Student: The target is the Spongiibacteraceae UPF0225 protein O0V09_01700: MTTATALCPCGSNKNFADCCQPLLAGEQQAETAEQLMRSRYSAFCQHDVDYLIATHHPSKHEHDDKEQLRQTLASCRWLQLKIVQALQGQADDDSGTVEFIAVYEENKQLFQLCEKSSFIKEDGRWYYLDGIISNSHQAHAAKLGRNDPCWCGSGKKFKKCHG

The starting design is a 92-residue minibinder: QELDSSDFSNEELANRAVARRGPGAVARFFIAMPSEFQIRELLRYLSLRNLRRLRRALERELPRSRDPEERALIRRILEAVAQQIERKRRQQ

Here is the predicted structure of the unmutated complex.
């Protein structure tokens, strides 16, 4: 569980209390698509399904979303987020996309997920709409091997860095 | 009215893959995926019709698998497919 004095799991290098915590607590709303994406990643880390549902566009809500999401997240531990690119999605925009790489652990194996997510602002609120699979990236989770470069960008093999 | 025709939703992409490749090829694709998180996420995008087609294809794959771990995975995928079928039925 991320504490208020710890660094935010979203990778911003700010304290959680000064980054995603006010958004997760409902005290502030995201001003940009990137900020929403970072807050949703922090919610994934904490298995905060209520926040994930509330920030998912209402047109995408389905019956039993909460239980489905709990089951989907139950076996995953999220380790790192890297924002690759944000197109539009600024405070004065009504839409935007955020491309990211996330690392997660499932069944004692590590995966790197690359996704391009779309966002829309309605009535002053940013919502996540959907992930878009980019043909240029063919974004799939790739199992990270011990001899692969570490996800942190150090240049070291995973087994000699975070392995 | 102007959607960028180069950007398709995951729902459109997933269901087109079943239509183009057939449910058997898609079943083998899911069996080869190493991450159950991704399997569950992709299943959410399939239509009720394609979920039923995928279920039948997975049921045919199960007796052909000789690896106990693979058979256990196929059973877990089938359970996830059944959950999505029931979810989609309730939305109609």
């Amino acid at each position: 569980m991320t504490t208020a004095t710890a660094l935010c799991p979203c990778g911003s290098n700010k304290n959680f209390a000064d980054c995603c915590q006010p958004l997760l607590a409902g005290e502030q709303q995201a001003e940009t698509a990137e900020q929403l994406m970072r807050s949703r990643y922090s919610a994934f880390c904490q298995h905060d399904v209520d926040y994930l549902i509330a920030t998912h566009h209402p047109s995408k809500h389905e019956h039993d979303d909460k239980e489905q999401l709990r089951q989907t997240l139950a076996s995953c531990r999220w380790l790192q987020l890297k924002i690759v690119q944000a197109l539009q999605g600024q405070a004065d925009d009504d839409s935007g996309t955020v491309e990211f790489i996330a690392v997660y652990e499932e069944n004692k194996q590590l995966f790197q997920l690359c996704e391009k997510s779309s966002f829309i602002k309605e009535d002053g609120r940013w919502y996540y709409l959907d992930g878009i699979i980019s043909n240029s990236h063919q974004a799939h989770a790739a199992k990270l091997g011990r001899n692969d470069p570490c996800w942190c960008g150090s240049g070291k093999k995973f087994k000699k860095c975070h392995g | 009215q102007e959607l960028d025709s180069s950007d398709f939703s995951n729902e459109e992409l997933a269901n087109r893959a079943v239509a183009r490749r057939g449910p058997g090829a898609v079943a083998r694709f899911f069996i080869a995926m190493p991450s159950e998180f991704q399997i569950r996420e992709l299943l959410r995008y399939l239509s009720l019709r394609n979920l039923r087609r995928l279920r039948r294809a997975l049921e045919r794959e199960l007796p052909r698998s000789r690896d106990p771990e693979e058979r256990a995975l196929i059973r877990r995928i089938l359970e996830a497919v059944a959950q999505q079928i029931e979810r989609k039925r309730r939305q109609q």

Where do they meet?

Tutor: On a surface formed mainly by target helices and strands. The binder's Pro34 and Ser35, in a loop, lie against the target's Phe111. In the binder's fourth helix, Phe37 sits among the target's Phe44, Thr72, Cys76, Trp78 and Tyr104, while its sixth helix reaches the target's Glu62 and Gln68. All structures and outcomes here are computed predictions, judged at the interface, rather than measurements.

Student: What does changing the binder's phenylalanine 37 to leucine do?

Tutor: Predicted binding is weaker than for the start. Phe37 fills that largely hydrophobic pocket, and its backbone hydrogen-bonds to the target's Glu106. With leucine, the binder cannot be placed reliably, which suggests that hydrophobicity alone does not replace the ring.

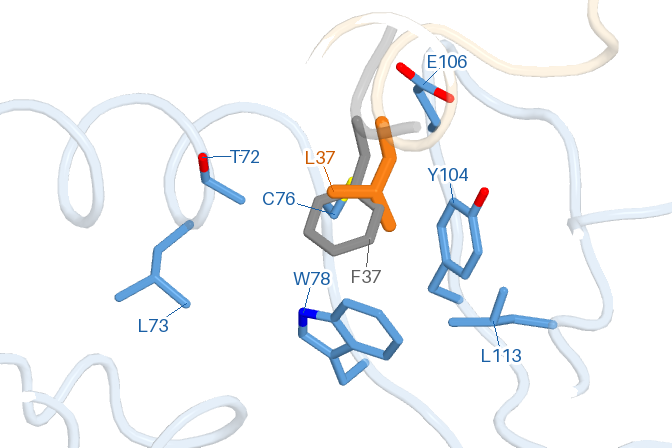
Phenylalanine 37 to leucine, with the old side chain gray, the new one orange, and target residues including Cys76, Trp78 and Tyr104 blue. Here and below, any dashes link polar atoms that lie close in one sampled model; the discussion ignores those that don't recur across predictions.

Student: And serine 35 to leucine?

Tutor: It scores far below the start. Serine hydrogen-bonds to the target's Tyr104 and Glu106. Leucine is bulkier and has no hydroxyl, either of which could explain why no dependable binding arrangement emerges.

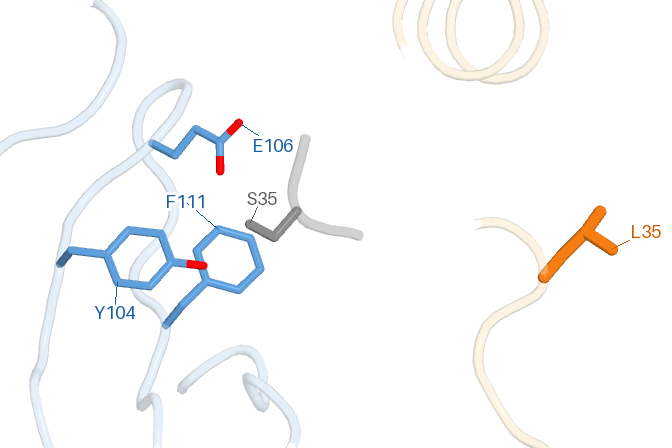
Serine 35 to leucine, overlaid on the earlier pose, with the target's Tyr104, Glu106 and Phe111.

Student: What about phenylalanine 37 to serine?

Tutor: This substitution is predicted to impair binding severely. The binder's placement becomes uncertain, and a small polar side chain would probably leave the ring's pocket mostly empty.

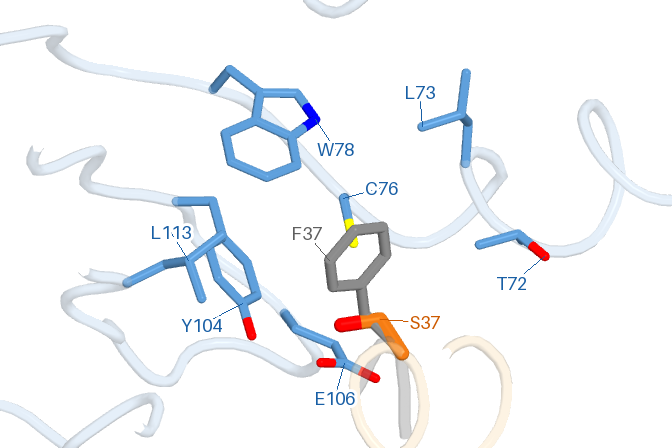
Phenylalanine 37 to serine, overlaid on the earlier pose, near the target's Cys76, Trp78 and Tyr104.

Student: How does glutamine 38 to tyrosine fare, in the fourth helix?

Tutor: It scores about level with the start and is not kept. Glutamine only grazes the target's Tyr104, Leu113 and His140, and tyrosine merely brushes the first two. The binder's Asn10 gains contacts with the target's Ile132 and Ile133, without evident benefit.

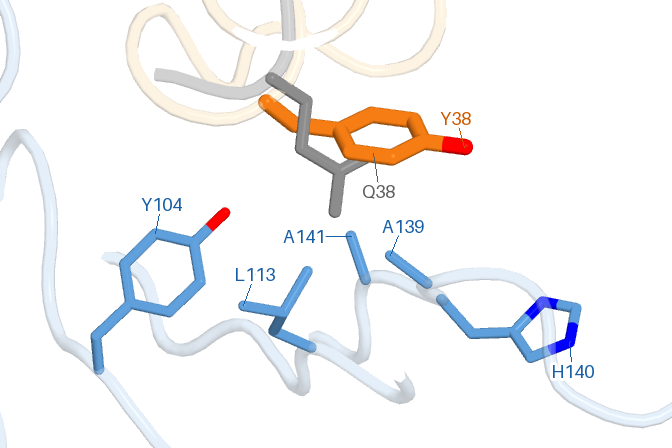
Glutamine 38 to tyrosine beside the target's Tyr104, Leu113 and His140.

Student: What happens with phenylalanine 37 to valine?

Tutor: It underperforms the start in silico. Valine keeps the backbone bond to the target's Glu106 and still touches Cys76, Trp78 and Tyr104, but loses Phe44 and Thr72. The binder also shifts, bringing its Glu41 near the target's Glu115. Reduced packing and charge repulsion may both contribute.

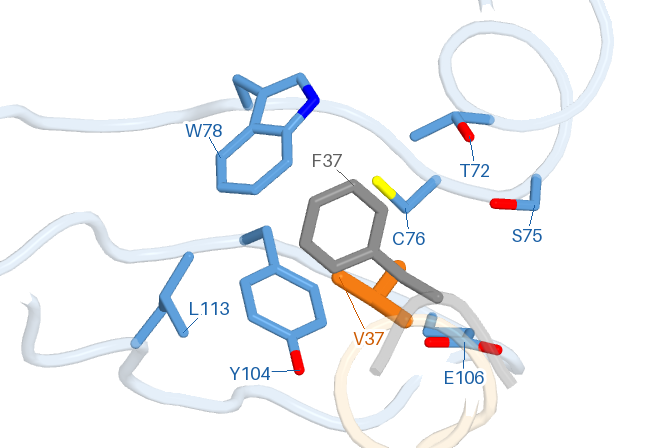
Phenylalanine 37 to valine with the target's Thr72, Cys76, Trp78 and Tyr104.

Student: And phenylalanine 37 to isoleucine?

Tutor: Predicted binding is much weaker than for the start. A branched chain presumably fits poorly where the flat ring lies, but with no trustworthy pose, contacts cannot explain why it fares worse than valine.

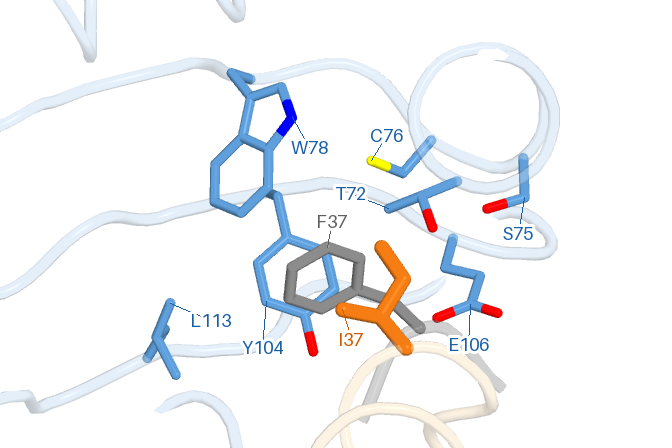
Phenylalanine 37 to isoleucine near the target's Cys76, Trp78 and Tyr104.

Student: In the sixth helix, what does arginine 87 to glutamate do?

Tutor: That step scores far below the start. Arginine rests against the target's Glu62 and Gln68, forming a salt bridge with Glu62. The variant's placement is unresolved, but glutamate would plausibly be repelled by this acidic stretch, which includes Asp64 and Asp65.

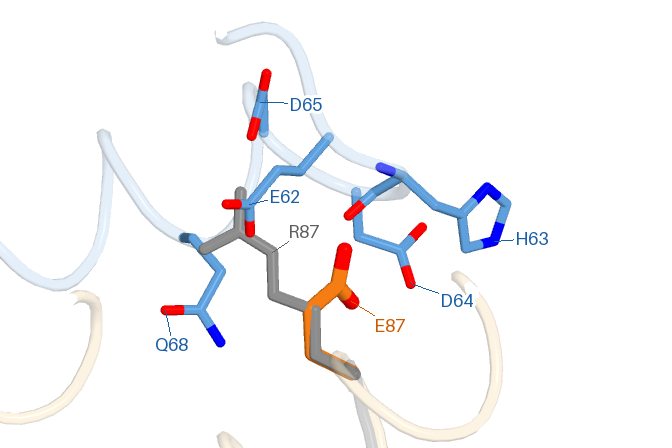
Arginine 87 to glutamate, overlaid on the earlier pose, with the target's Glu62, Asp64, Asp65 and Gln68.

Student: How about phenylalanine 37 to alanine?

Tutor: It underperforms the start by a wide margin in silico, with no reliable pose. Alanine suits a helix, but its methyl group probably cannot span the pocket from the target's Phe44 to Tyr104.

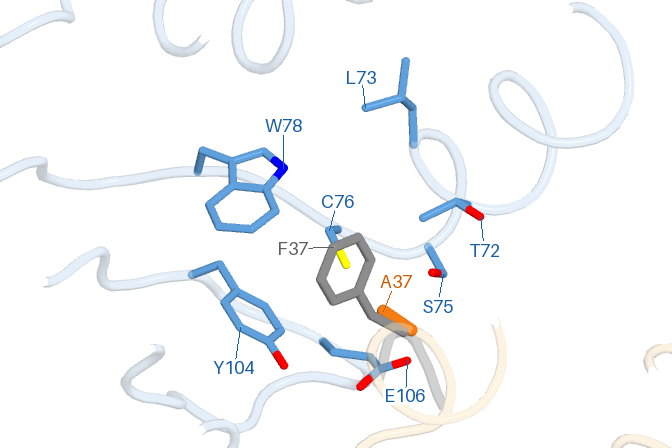
Phenylalanine 37 to alanine among the target's Thr72, Cys76, Trp78 and Tyr104.

Student: And phenylalanine 37 to glutamate?

Tutor: Predicted binding is far weaker, and the arrangement of the complex is uncertain. Burying a charge where the ring meets the target's Phe44 and Trp78 would likely be costly, especially near its acidic Glu106.

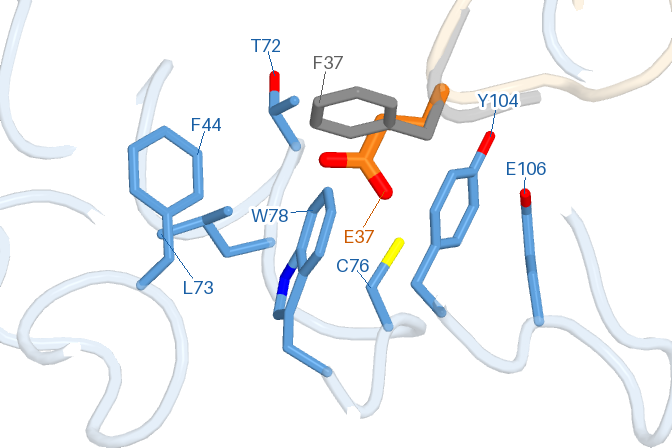
Phenylalanine 37 to glutamate, overlaid on the earlier pose, with the target's Phe44, Trp78 and Glu106.

Student: What comes of proline 34 to glycine, in the loop?

Tutor: It is predicted to improve binding, and this becomes the best design so far. Proline lies against the target's Phe111, whereas glycine hardly reaches it. The binder shifts, and its Arg87 loses the salt bridge to the target's Glu62. Those losses do not explain the gain; perhaps a more flexible loop lets neighbouring residues settle better.

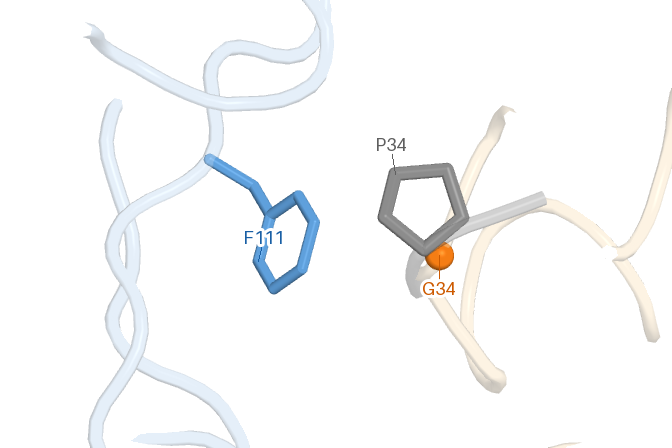
Proline 34 to glycine beside the target's Phe111.

Student: With Gly34 carried forward, what does glutamine 38 to phenylalanine do?

Tutor: Predicted binding is essentially unchanged, so glutamine stays. In this design, glutamine hydrogen-bonds to the target's Tyr104 and the backbone of Gln112, and touches Leu113. Phenylalanine keeps Leu113 and trades the bonds for packing against Ile133, Ser134 and Asn135, while the binder's Ser9 loses the target's Ile132. Gains and losses seem to cancel.

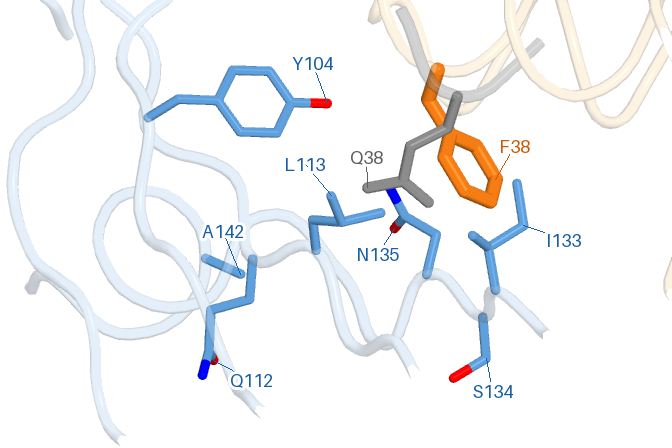
Glutamine 38 to phenylalanine with the target's Tyr104, Gln112, Leu113 and Ile133.

Student: What about phenylalanine 37 to histidine?

Tutor: It scores far below the best design so far and yields no convincing pose. Histidine is aromatic but smaller and more polar, so the pocket around the target's Trp78 apparently needs more than flatness.

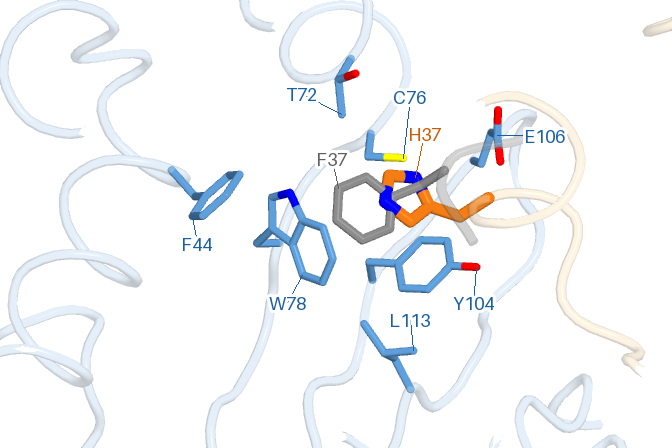
Phenylalanine 37 to histidine among the target's Phe44, Cys76, Trp78 and Tyr104.

Student: And serine 5 to proline, in the first helix?

Tutor: This outperforms the best design so far in silico and is kept. Serine touches the target's Ile133; proline also reaches Ser134 and Asn135. The binder's Ser6 gains a backbone-to-backbone hydrogen bond with Ile133, and its Arg40 meets the target's Thr72. Proline is often tolerated at the start of a helix, and its rigidity may hold this segment against the target.

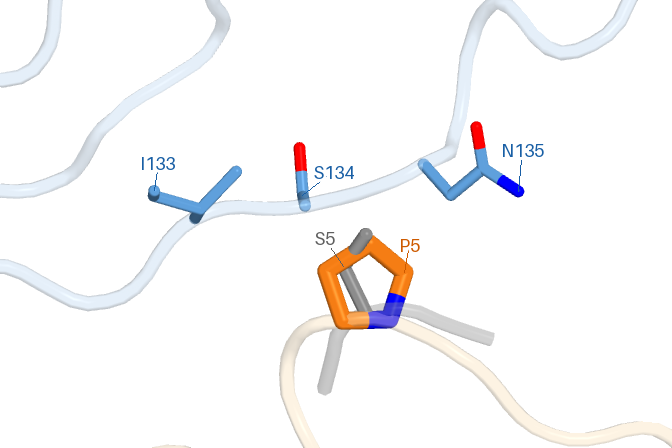
Serine 5 to proline beside the target's Ile133, Ser134 and Asn135.

Student: With Pro5 and Gly34 in place, how does phenylalanine 37 to lysine fare?

Tutor: It is predicted to impair binding greatly, leaving the binder without a clear position. Lysine's flexible, charged chain is probably a poor substitute for a ring against the target's Phe44 and Trp78, even with Glu106 nearby.

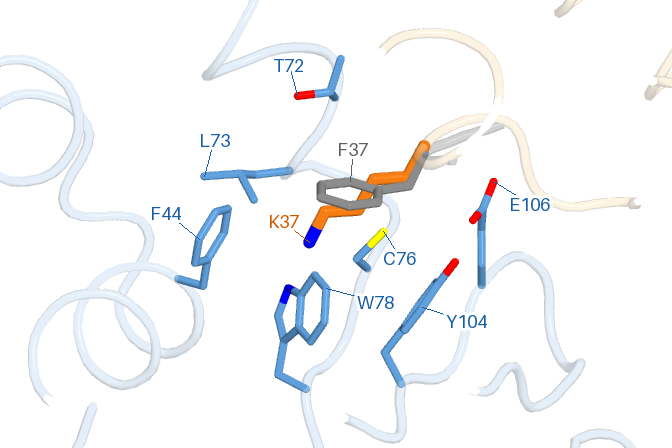
Phenylalanine 37 to lysine, overlaid on the earlier pose, with the target's Phe44, Trp78 and Glu106.

Student: What does glutamate 41 to arginine do, in the fourth helix?

Tutor: Predicted binding is much stronger, making this the best design so far. Glutamate only skims the target's Ile133. Arginine packs against it, forms a salt bridge with the target's Glu115 and hydrogen-bonds to Tyr128. Its length and positive charge appear to suit this acidic patch.

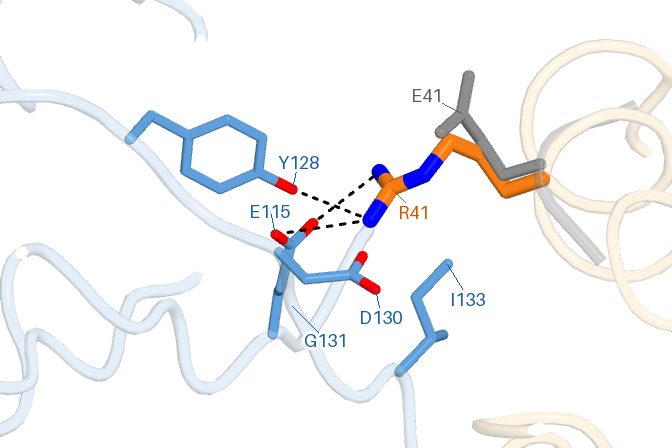
Glutamate 41 to arginine with the target's Glu115, Tyr128 and Ile133.

Student: Keeping Arg41, what about glutamate 79 to leucine, in the sixth helix?

Tutor: The two designs score about the same, so glutamate remains. Its hydrogen bond to the target's Gln71 disappears, and leucine finds no lasting contact. That bond probably contributes little, as is common when water can compete.

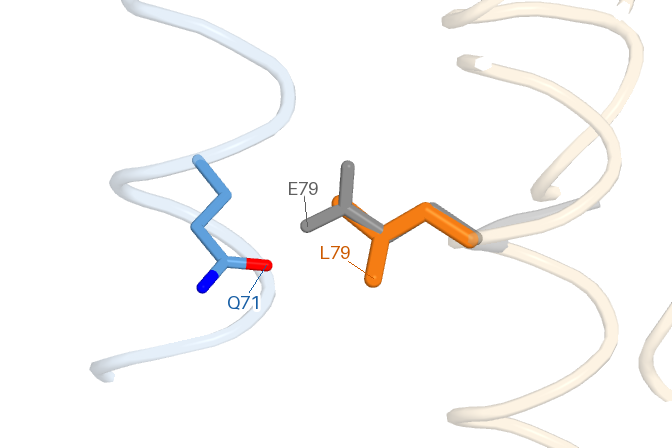
Glutamate 79 to leucine near the target's Gln71.

Student: Which design is best overall?

Tutor: The one combining serine 5 to proline, proline 34 to glycine and glutamate 41 to arginine. It scores far above the start, and its interface is predicted with confidence. Its sequence is: QELDPSDFSNEELANRAVARRGPGAVARFFIAMGSEFQIRRLLRYLSLRNLRRLRRALERELPRSRDPEERALIRRILEAVAQQIERKRRQQ

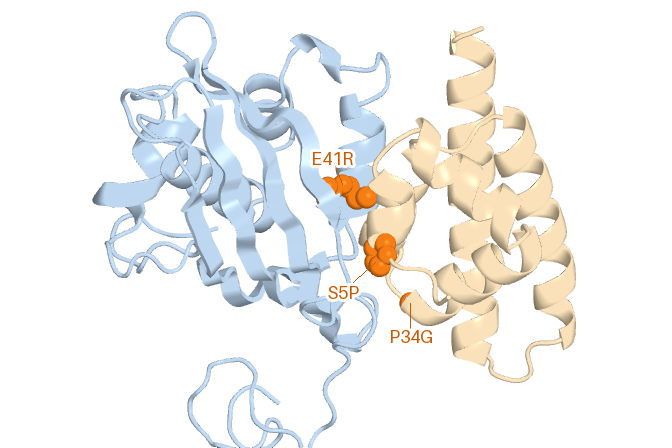
The whole final complex, with the target pale blue, the binder pale orange and the substitutions at positions 5, 34 and 41 as orange spheres.

Student: So what does this target want from a binder?

Tutor: The predictions favor a large, nonpolar aromatic ring at binder position 37, against the target's Phe44, Cys76 and Trp78, and a small hydrogen-bonding residue at 35 for its Tyr104 and Glu106. They favor positive charge facing the acidic patches: the binder's Arg41 pairs with the target's Glu115, and in the final design Arg87 pairs with the target's Asp64 and Asp65. Proline is preferred at binder position 5, beside the target's Ile133, and glycine at 34, possibly for flexibility.

Binder positions 38 and 79 tolerate the substitutions tried but gain nothing from them. The changes to avoid, on these predictions, are smaller, aliphatic, polar or charged replacements for Phe37, a bulky hydrophobe such as leucine at 35, and negative charge at 41 or 87.